Designing an antibody Fv against a GntR-family regulator from Streptomyces

The target is a GntR-family regulatory protein from Streptomyces, possibly one domain of it: MVWRAYLVQVIEFAPDRPRWRQVADVIRQRIADGTYQPGTRVPSVVEMLEEFGIATTTGQKVHRGLRSEGLIYTESGMGSFVSRNAAEILKAAARSSDGS
The starting binder, with heavy chain (HC) and light chain (LC) each numbered sequentially from its first residue: VH: QVQLVQSGAEVKKPGASVKVSCKASGYTSTSDESNWVRQAPGQGLEWMGWIDPDDGDTNYAQKVQGRVTMTADTSTSTAYMDLRSLRSDDTAVYYCAREVTGRGVKRGSGFTVWGQGTTVTVSS VL: DIVMTQTPLSLSVTPGQPASISCKSSQSLVQDEDTGFLYWYLQKPGQPPQLLIYEVSNRASGVPDRFSGSGSGTDFTLKISRVEAEDVGIYYCMQLVETPPTFGQGTKVEIK

In silico complex, binder last:
Amino acid sequence: MVWRAYLVQVIEFAPDRPRWRQVADVIRQRIADGTYQPGTRVPSVVEMLEEFGIATTTGQKVHRGLRSEGLIYTESGMGSFVSRNAAEILKAAARSSDGS
Amino acid sequence: QVQLVQSGAEVKKPGASVKVSCKASGYTSTSDESNWVRQAPGQGLEWMGWIDPDDGDTNYAQKVQGRVTMTADTSTSTAYMDLRSLRSDDTAVYYCAREVTGRGVKRGSGFTVWGQGTTVTVSS
Amino acid sequence: DIVMTQTPLSLSVTPGQPASISCKSSQSLVQDEDTGFLYWYLQKPGQPPQLLIYEVSNRASGVPDRFSGSGSGTDFTLKISRVEAEDVGIYYCMQLVETPPTFGQGTKVEIK
Repeated sequence: MVWRAYLVQVIEFAPDRPRWRQVADVIRQRIADGTYQPGTRVPSVVEMLEEFGIATTTGQKVHRGLRSEGLIYTESGMGSFVSRNAAEILKAAARSSDGS
Repeated sequence: QVQLVQSGAEVKKPGASVKVSCKASGYTSTSDESNWVRQAPGQGLEWMGWIDPDDGDTNYAQKVQGRVTMTADTSTSTAYMDLRSLRSDDTAVYYCAREVTGRGVKRGSGFTVWGQGTTVTVSS
Repeated sequence: DIVMTQTPLSLSVTPGQPASISCKSSQSLVQDEDTGFLYWYLQKPGQPPQLLIYEVSNRASGVPDRFSGSGSGTDFTLKISRVEAEDVGIYYCMQLVETPPTFGQGTKVEIK
């Protein structure tokens, strides 16, 4: 089983930024590098809480933030999934960050 | 081991205010929500509100909205609940509770650690 | 607010016999997947509540395997396969799917 290789390294949370944004950055990176493919499931709220050691409200904020960016969508009763255009959204964001 | 230690019992008259503290010891995270739950004598559990110290977000139960303020001091790992305009039906044991997070703690666990409770008696 | 309804409100059990507590929610406790945000607490006499079961069916650390949780959607059950003297107290279900978190009325469990 390769879940050990899939285990995210321990995140040391920066004290000057909300934890939910730092977790969202990790999920965003996994979408960008193809770990989560368009139309496939992203970690549930519960799975993120287990992986990142964060509180329930924090995990819910991560999903809400990613959804508001258009990177994921939620189907009631089925879960949350990578948006079909997530790669385009992330490429646009990456070009803006590189310009700084 | 995480412990929540609350301030001592209070006796108040109607119309007064009370401020209960809840200090986390053996706990290094400063970002977990602090929940406040009260229990009137012989009654069930009633959630009063929470504060998220990460972004200062609060949410208060409708029954106490406008009379309660919850704050957190991350430098001392202490949460506070200030209840104003006390009435006799505010007589209760007040608990703080947290969802402990981090390695080795199952996430999604709800309120995993509770303070010992603070008895607030409001009598005329 | 999500209303949590427990039945029965009181149970008197002969030591070693099973007990079953029902908790029904006024709306679904599933948010993303089949995981429910349903929790069970025990408040022993003179103590603060302590977590028994999280997310429907998972036992908290140190909770004996005679406690089990089950259910889905709006209907949930806590079972104690063999009630012991230390299990006396008031049992509460709680939802954490939305704010405000809400508790059931409590089920008092006593030994006959």
Each verdict on binding below is a prediction that rests on how a modelled interface scores, and the structures are computed too; nothing here is measured.

The first design is HC G102L. Gly102 sits in CDR-H3, where its backbone hydrogen-bonds with the backbone of target Gly53. Assessed with G102L, the binder is predicted to perform like the parent, so the starting sequence stays the parent. Leu102 finds no lasting contact on the target, and HC Thr101 stops packing on target Ala55. The contacts don't explain why these losses cost nothing.

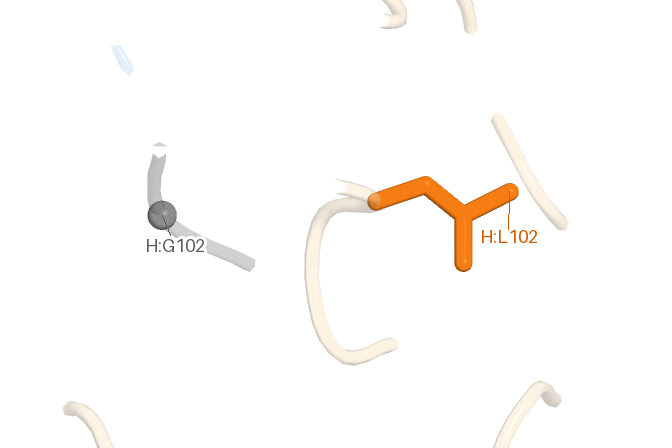
HC G102L in close-up, with the old binder laid onto the new pose: old side chain gray, new one orange, and no target residue (blue in these views) close enough to be drawn. Throughout, dashed lines are the polar contacts of just the one model drawn; the description keeps to bonds found in a majority of the models.

The next design combines HC S29D+E99K with LC D32S. In the parent, HC Ser29 (CDR-H1) hydrogen-bonds to target Arg19. HC Glu99 (CDR-H3) packs on Ala55 and hydrogen-bonds to both the side chain and the backbone of Thr56. LC Asp32 (CDR-L1) hydrogen-bonds to the backbone of Val45. S29D+E99K+D32S vs. the parent, predicted binding: advantage to the parent, which is kept. The model gives no pose reliable enough to read new contacts from. Lys99 reverses the charge at a well-bonded position, which may contribute, but the three mutations can't be separated.

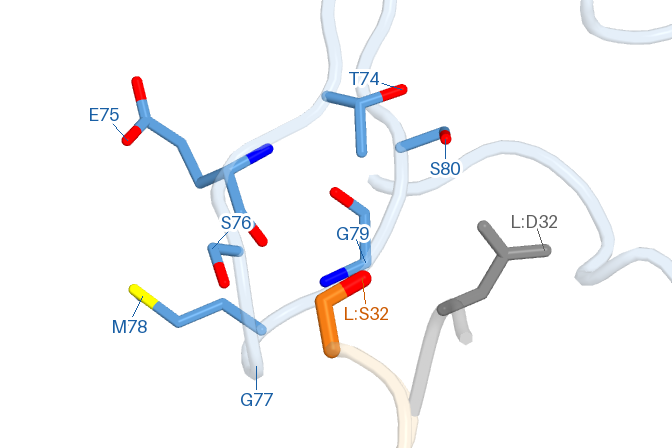
LC D32S, with the variant laid onto the earlier design's pose, near target Thr74, Glu75, Ser76, Gly77, Met78, Gly79 and Ser80.

HC D57E+K106R comes next. Asp57, in CDR-H2, makes only slight contact with target Lys61, and Lys106, in CDR-H3, only slight contact with Glu50. Grafting D57E+K106R onto the parent is predicted to leave its grip on the target unchanged, and the parent stays. Glu57 now forms salt bridges with Lys61 and Arg64, probably because its longer acidic side chain reaches both. Arg106 still just grazes Glu50, while HC Arg107 gains packing on Gly53. Why the added salt bridges bring no gain isn't clear from the contacts.

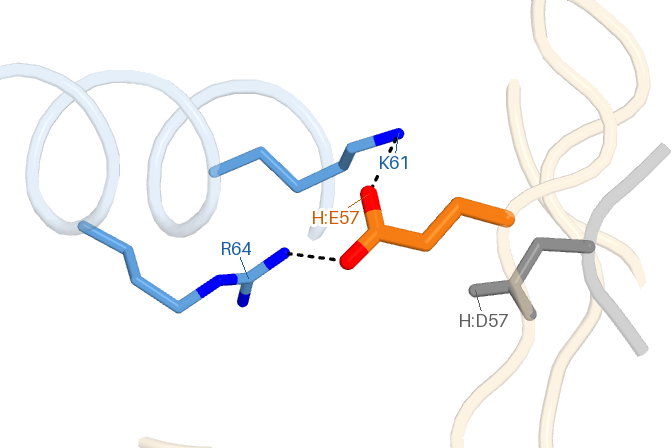
HC D57E beside target Lys61 and Arg64.

HC E33D+D54N+R103N changes all three heavy-chain loops. Glu33 (CDR-H1) hydrogen-bonds to target Thr57. Asp54 (CDR-H2) packs on Pro18 and hydrogen-bonds to the backbone of Arg19. Arg103 (CDR-H3) lightly touches Val10. E33D+D54N+R103N probably makes no difference to binding, and the parent is unchanged. Asp33 keeps the bond to Thr57, as might be expected when one acid replaces another. Asn54 is left with light contact to Pro15 and Arg19, and Asn103 has no steady contact.

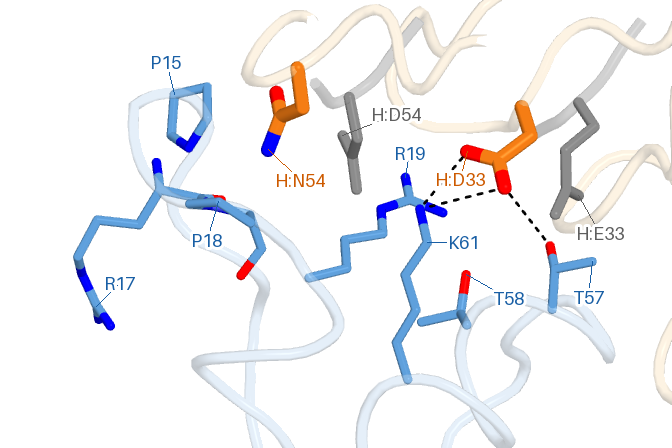
HC E33D and D54N, with target Pro15, Arg17, Pro18, Arg19, Thr57, Thr58 and Lys61.

The next design joins HC D55Y+G102D to LC E55D. HC Asp55 (CDR-H2) forms a salt bridge with target Lys61, HC Gly102 pairs backbone to backbone with Gly53, and LC Glu55 (CDR-L2) lightly touches Val46. D55Y+G102D+E55D on the target: probable impairment, by prediction, so the parent holds. The modelled pose is too uncertain to give new contacts. Tyr55 removes a negative charge that faced a lysine, a plausible part of the cost, though the other two mutations may share in it.

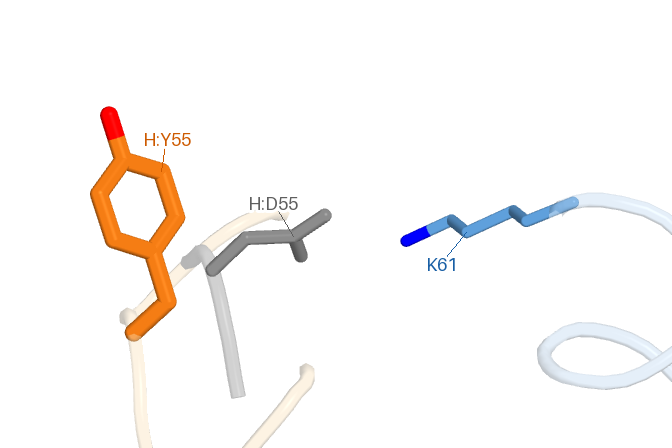
HC D55Y, with the variant laid onto the earlier design's pose, near target Lys61.

HC T101V+R107Y alters two CDR-H3 positions. Thr101 hydrogen-bonds to the backbone of target Gly53 and packs on Gly53, Ile54 and Ala55; Arg107 packs on Glu50. In this model, T101V+R107Y appears to leave the binder better at binding the target, and both mutations carry forward into a new parent. Val101 gives up the hydrogen bond but still packs on Gly53 and Ile54, where a greasier side chain may be more at home. Tyr107 makes no steady contact, and HC Asp32 gains a salt bridge with Arg19. Neither mutation is tested alone.

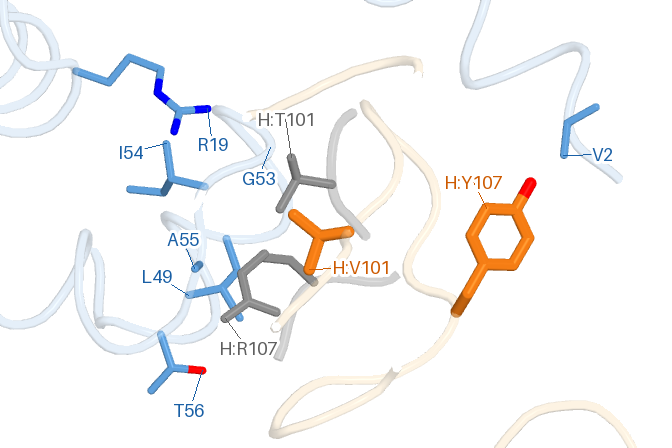
HC T101V and R107Y, with target Val2, Arg19, Leu49, Gly53, Ile54, Ala55 and Thr56.

On this parent comes HC S31D+K106W with LC Q31T. HC Ser31 (CDR-H1) hydrogen-bonds to target Arg19 through its backbone, HC Lys106 now packs on and salt-bridges Glu50, and LC Gln31 (CDR-L1) brushes Val45, Gln60 and Gly77. Assessed with S31D+K106W+Q31T, the binder is predicted to underperform the parent, which stays. Asp31 packs on Arg19 and forms a salt bridge with it, and HC Asp55 gains a hydrogen bond to Trp20. Against that, Trp106 and Thr31 hold no steady contact, and HC Arg103 no longer packs on Val10. The contacts don't show which mutation is to blame.

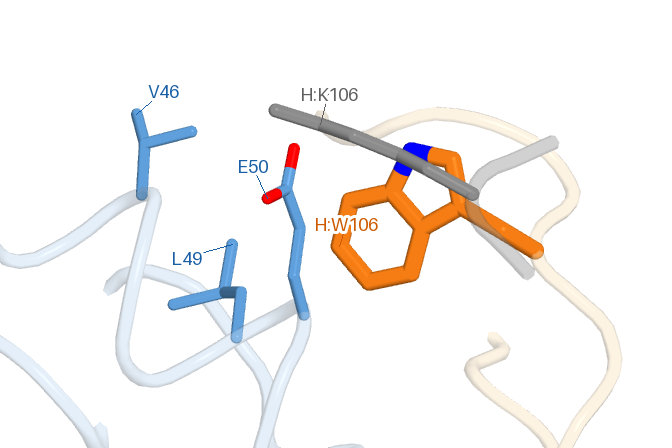
HC K106W near target Val46, Leu49 and Glu50.

LC V30L+Q31E changes two neighbors in CDR-L1. Val30 lightly touches target Ser76 and Gly77, and Gln31 lightly touches Val45, Gln60 and Gly77. V30L+Q31E vs. the parent, predicted binding: advantage to the variant, which becomes the parent with both mutations. Glu31 packs on Ser44 and Val45 and hydrogen-bonds to the backbone of Val45, while Leu30 has no steady contact. LC Asp32 now salt-bridges Arg41; LC Glu33 gives up its own salt bridge there and pairs with Gly77 through the backbone. HC Val101 loses its packing on Ile54. The new contacts point to Glu31 as the likelier contributor, but the pair isn't split.

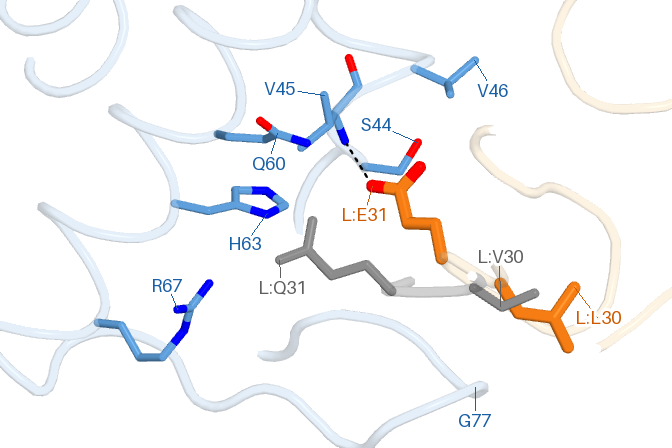
LC Q31E and V30L, with target Ser44, Val45, Val46, Gln60, His63, Arg67 and Gly77.

HC E33Y+E99Y replaces two acids. Glu33 hydrogen-bonds to target Thr57 and Thr58. Glu99 packs on Ala55 and Thr56 and hydrogen-bonds to the side chain and backbone of Thr56. Grafting E33Y+E99Y onto the parent is predicted to loosen its grip on the target by a large margin, and the parent is kept. No trustworthy pose emerges. Tyrosine is bulkier than glutamate and carries no charge, so it may not fit where these acids bond to the threonines; the two effects can't be told apart.

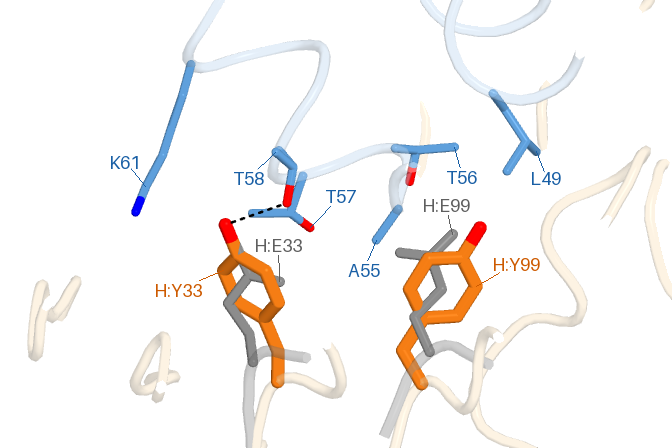
HC E33Y and E99Y, with target Leu49, Ala55, Thr56, Thr57, Thr58 and Lys61.

HC D57H is paired with LC D32S. HC Asp57 forms a salt bridge with target Lys61, and LC Asp32 forms one with Arg41. D57H+D32S probably impairs binding, and the parent remains. His57 makes no steady contact, and Ser32 only grazes Arg41, Gly77 and Met78. Each mutation removes an acid facing a basic residue, which probably explains the loss without dividing it between them.

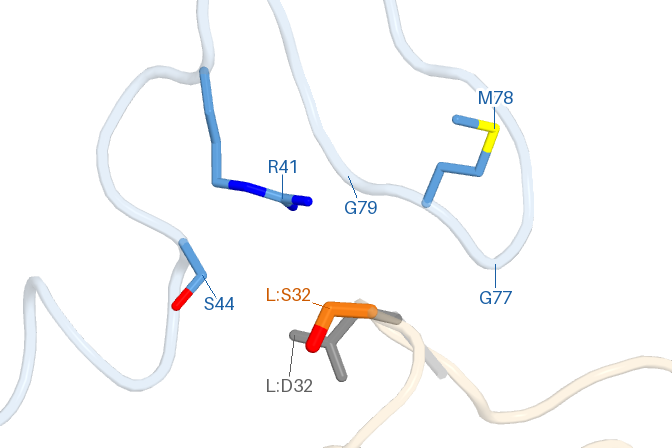
LC D32S, with target Arg41, Ser44, Gly77, Met78 and Gly79.

LC E33T is a single mutation in CDR-L1, where Glu33 pairs with target Gly77 backbone to backbone. E33T on the target: probable wash, by prediction, and the parent is unchanged. Thr33 lightly touches Val46 and Gly77. Its neighbors shift: LC Leu30 packs on Gly77, LC Asp32 packs on Ser44, and LC Glu31 trades its contacts with Ser44 and Val45 for a backbone bond to Gly77. Glu33 was bonded through its backbone, so its side chain may matter little.

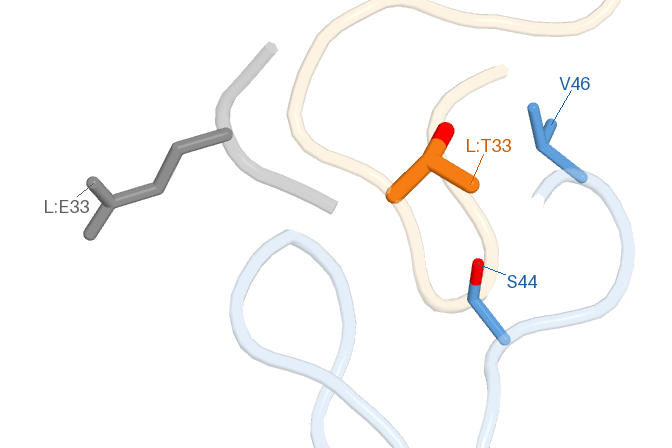
LC E33T, with the old binder laid onto the new pose, near target Ser44 and Val46.

HC K106H comes with LC E33P+F37Y. HC Lys106 now only skims target Val46, LC Glu33 keeps its backbone pairing with Gly77, and LC Phe37 (CDR-L1) packs on Val45 and Thr56. In this model, K106H+E33P+F37Y appears to leave the binder better at binding the target, and all three mutations join the parent. Tyr37 packs on Val45, Val46 and Thr56 and hydrogen-bonds to the backbone of Val46; it keeps the aromatic ring and adds a polar group, a likely advantage. Pro33 packs on Met78, and His106 has no steady contact. LC Glu31 adds backbone bonds with Gly77 and Met78, and HC Val101 packs on Ile54 again. The gain belongs to the set.

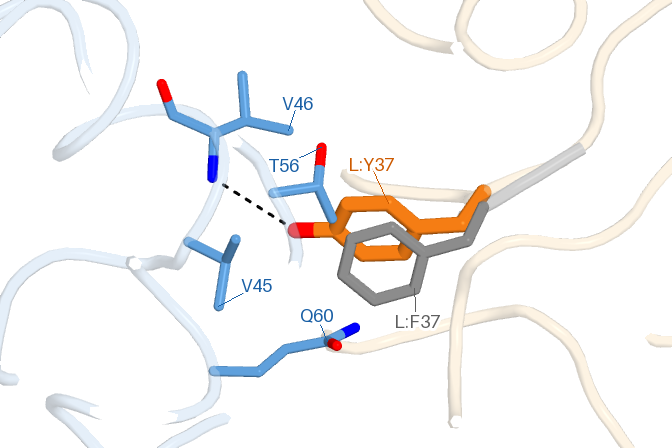
LC F37Y, with target Val45, Val46, Thr56 and Gln60.

HC D54L+V101L is joined by LC E31D. HC Asp54 packs on target Pro18 and bonds to the backbone of Arg19, and HC Val101 packs on Gly53 and Ile54. LC Glu31 packs on Ser44 and Val45, bonds to the backbone of Val45, and pairs through its own backbone with Gly77, Met78 and Gly79. Assessed with D54L+V101L+E31D, the binder is predicted to underperform the parent, which stays. Leu101 packs more widely, on Leu49, Gly53, Ile54 and Ala55, but Leu54 makes only light contacts and Asp31 keeps just the backbone bond to Gly79. HC Arg103 also loses its bonds to the backbones of Ile11 and Phe52. Leucine can't replace the hydrogen bond of Asp54, one probable cost among several.

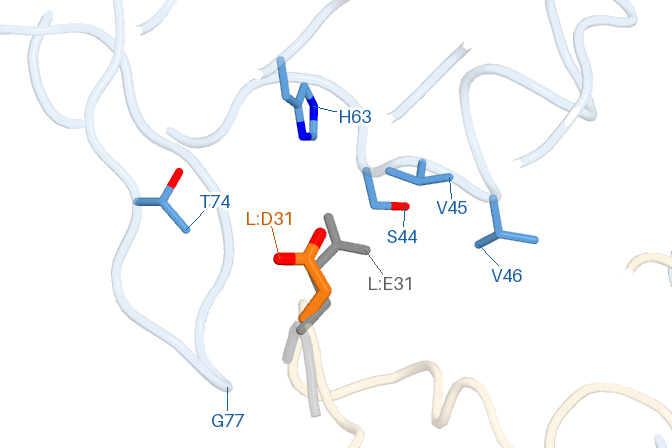
LC E31D, with target Ser44, Val45, Val46, His63, Thr74 and Gly77.

HC D32S is tested alone. Asp32, in CDR-H1, forms a salt bridge with target Arg19. D32S vs. the parent, predicted binding: a tie, and the parent stays. Ser32 only grazes Ala55, so this salt bridge probably adds little overall.

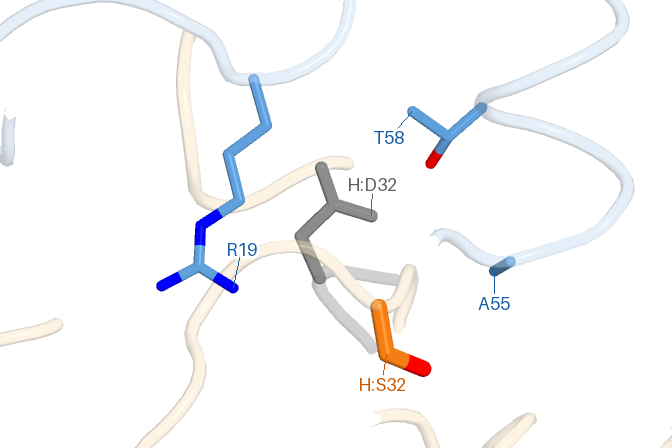
HC D32S, with target Arg19, Ala55 and Thr58.

LC V97L, in CDR-L3, is also a single mutation. Val97 hydrogen-bonds to target Gln60 through its backbone. Grafting V97L onto the parent is predicted to leave its grip on the target unchanged, and the parent is kept. Leu97 makes the same bond, as a backbone contact readily allows, and HC Val101 gains packing on Leu49.

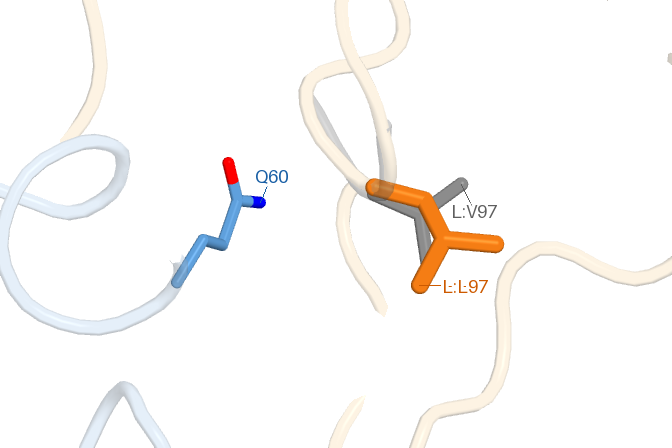
LC V97L beside target Gln60.

HC S31V+D55Y is combined with LC D32S. HC Ser31 lightly touches target Arg19. HC Asp55 packs on Pro18, hydrogen-bonds to Trp20 and salt-bridges Lys61. LC Asp32 salt-bridges Arg41 and packs on Met78. S31V+D55Y+D32S probably impairs binding, and severely; the parent remains. Tyr55 packs on Asp16, Arg17 and Pro18 and bonds to the backbone of Arg17, Val31 bonds to Arg19 through its backbone, and Ser32 keeps only Met78. HC Glu33 picks up a salt bridge with Lys61, but HC Asp54 loses Pro18 and Arg19. Losing two acids that faced basic residues is the likeliest reason, though the shares are unknown.

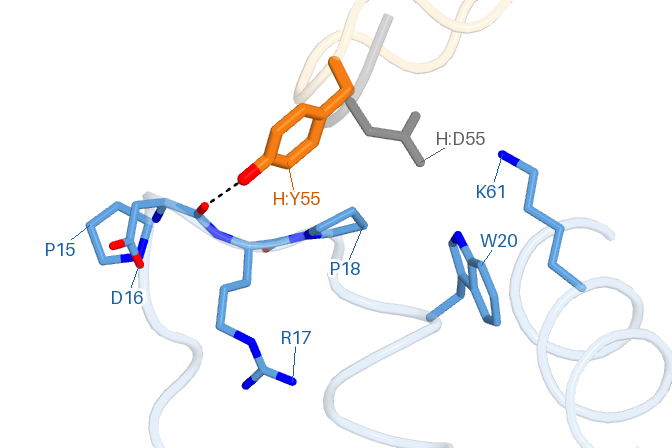
HC D55Y, with target Pro15, Asp16, Arg17, Pro18, Trp20 and Lys61.

HC R103Q is a single mutation in CDR-H3. Arg103 packs on target Val10, Ile11 and Phe52 and hydrogen-bonds to the backbones of Ile11 and Phe52. R103Q on the target: probable improvement, by prediction, and it enters the parent. Gln103 keeps the packing and the bond to Ile11 but drops the one to Phe52, while HC Val101 packs on Leu49. A neutral polar side chain may sit more easily than a charged one among these hydrophobic neighbors.

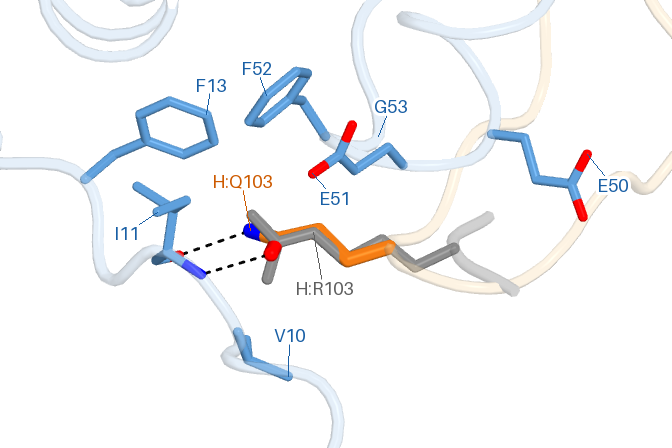
HC R103Q, with target Val10, Ile11, Phe13, Glu50, Glu51, Phe52 and Gly53.

HC V101I adds one carbon to a side chain that packs on target Leu49, Gly53 and Ile54. In this model, V101I appears to leave the binder worse at binding the target, and the parent stands. Ile101 still packs on Leu49 and Gly53 but loses Ile54, and HC His106 loses its packing on Leu49. The larger side chain probably fits this spot less well.

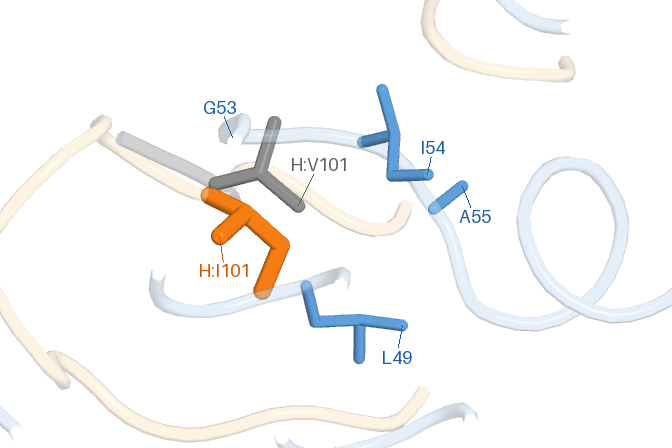
HC V101I, with target Leu49, Gly53, Ile54 and Ala55.

The best design overall is therefore the R103Q parent, predicted to bind far better than the start. It carries HC T101V, R103Q, K106H and R107Y, and LC V30L, Q31E, E33P and F37Y: VH: QVQLVQSGAEVKKPGASVKVSCKASGYTSTSDESNWVRQAPGQGLEWMGWIDPDDGDTNYAQKVQGRVTMTADTSTSTAYMDLRSLRSDDTAVYYCAREVVGQGVHYGSGFTVWGQGTTVTVSS VL: DIVMTQTPLSLSVTPGQPASISCKSSQSLLEDPDTGYLYWYLQKPGQPPQLLIYEVSNRASGVPDRFSGSGSGTDFTLKISRVEAEDVGIYYCMQLVETPPTFGQGTKVEIK

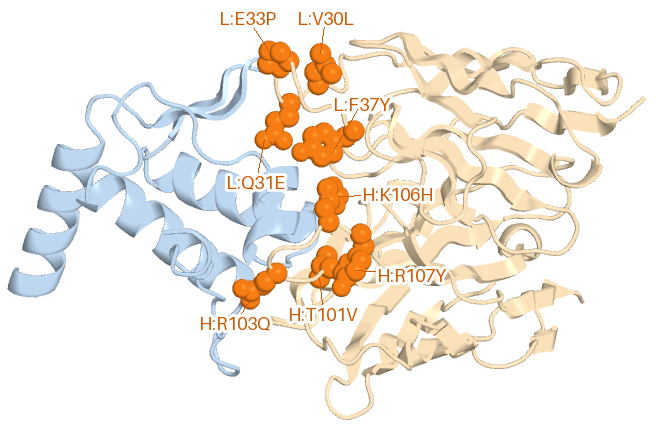
The whole final complex, target pale blue and binder pale orange, with the side chains that differ from the start as orange spheres.

Above all, the predictions favor acids facing this target's basic residues. HC Asp52, Asp55 and Asp57 gather around target Lys61, and LC Asp32 meets Arg41. Glutamate appears tolerated at HC 57, whereas designs that put histidine there, tyrosine at HC 55 or serine at LC 32 all lose, though always in company with other mutations. Not every salt bridge counts equally: HC Asp32 can become serine at no predicted cost.

HC Glu33 and Glu99 serve the threonines at 56 to 58. Aspartate seems acceptable at 33; tyrosine at both positions is the change to avoid. HC 54 should probably keep a polar side chain, since asparagine appears in a tie and leucine in a loss.

In CDR-H3, position 101 wants a compact hydrophobic side chain. Valine is favored, isoleucine alone is worse, and leucine appears only in a losing combination. Position 103 prefers neutral, polar glutamine to arginine. On the light chain, the predictions favor glutamate at 31, which bonds to the target's Val45 backbone, and tyrosine at 37, which joins aromatic packing to a hydrogen bond, though both arrived with other mutations. LC 33 and 97 look more forgiving, as their bonds to the target ran through the backbone.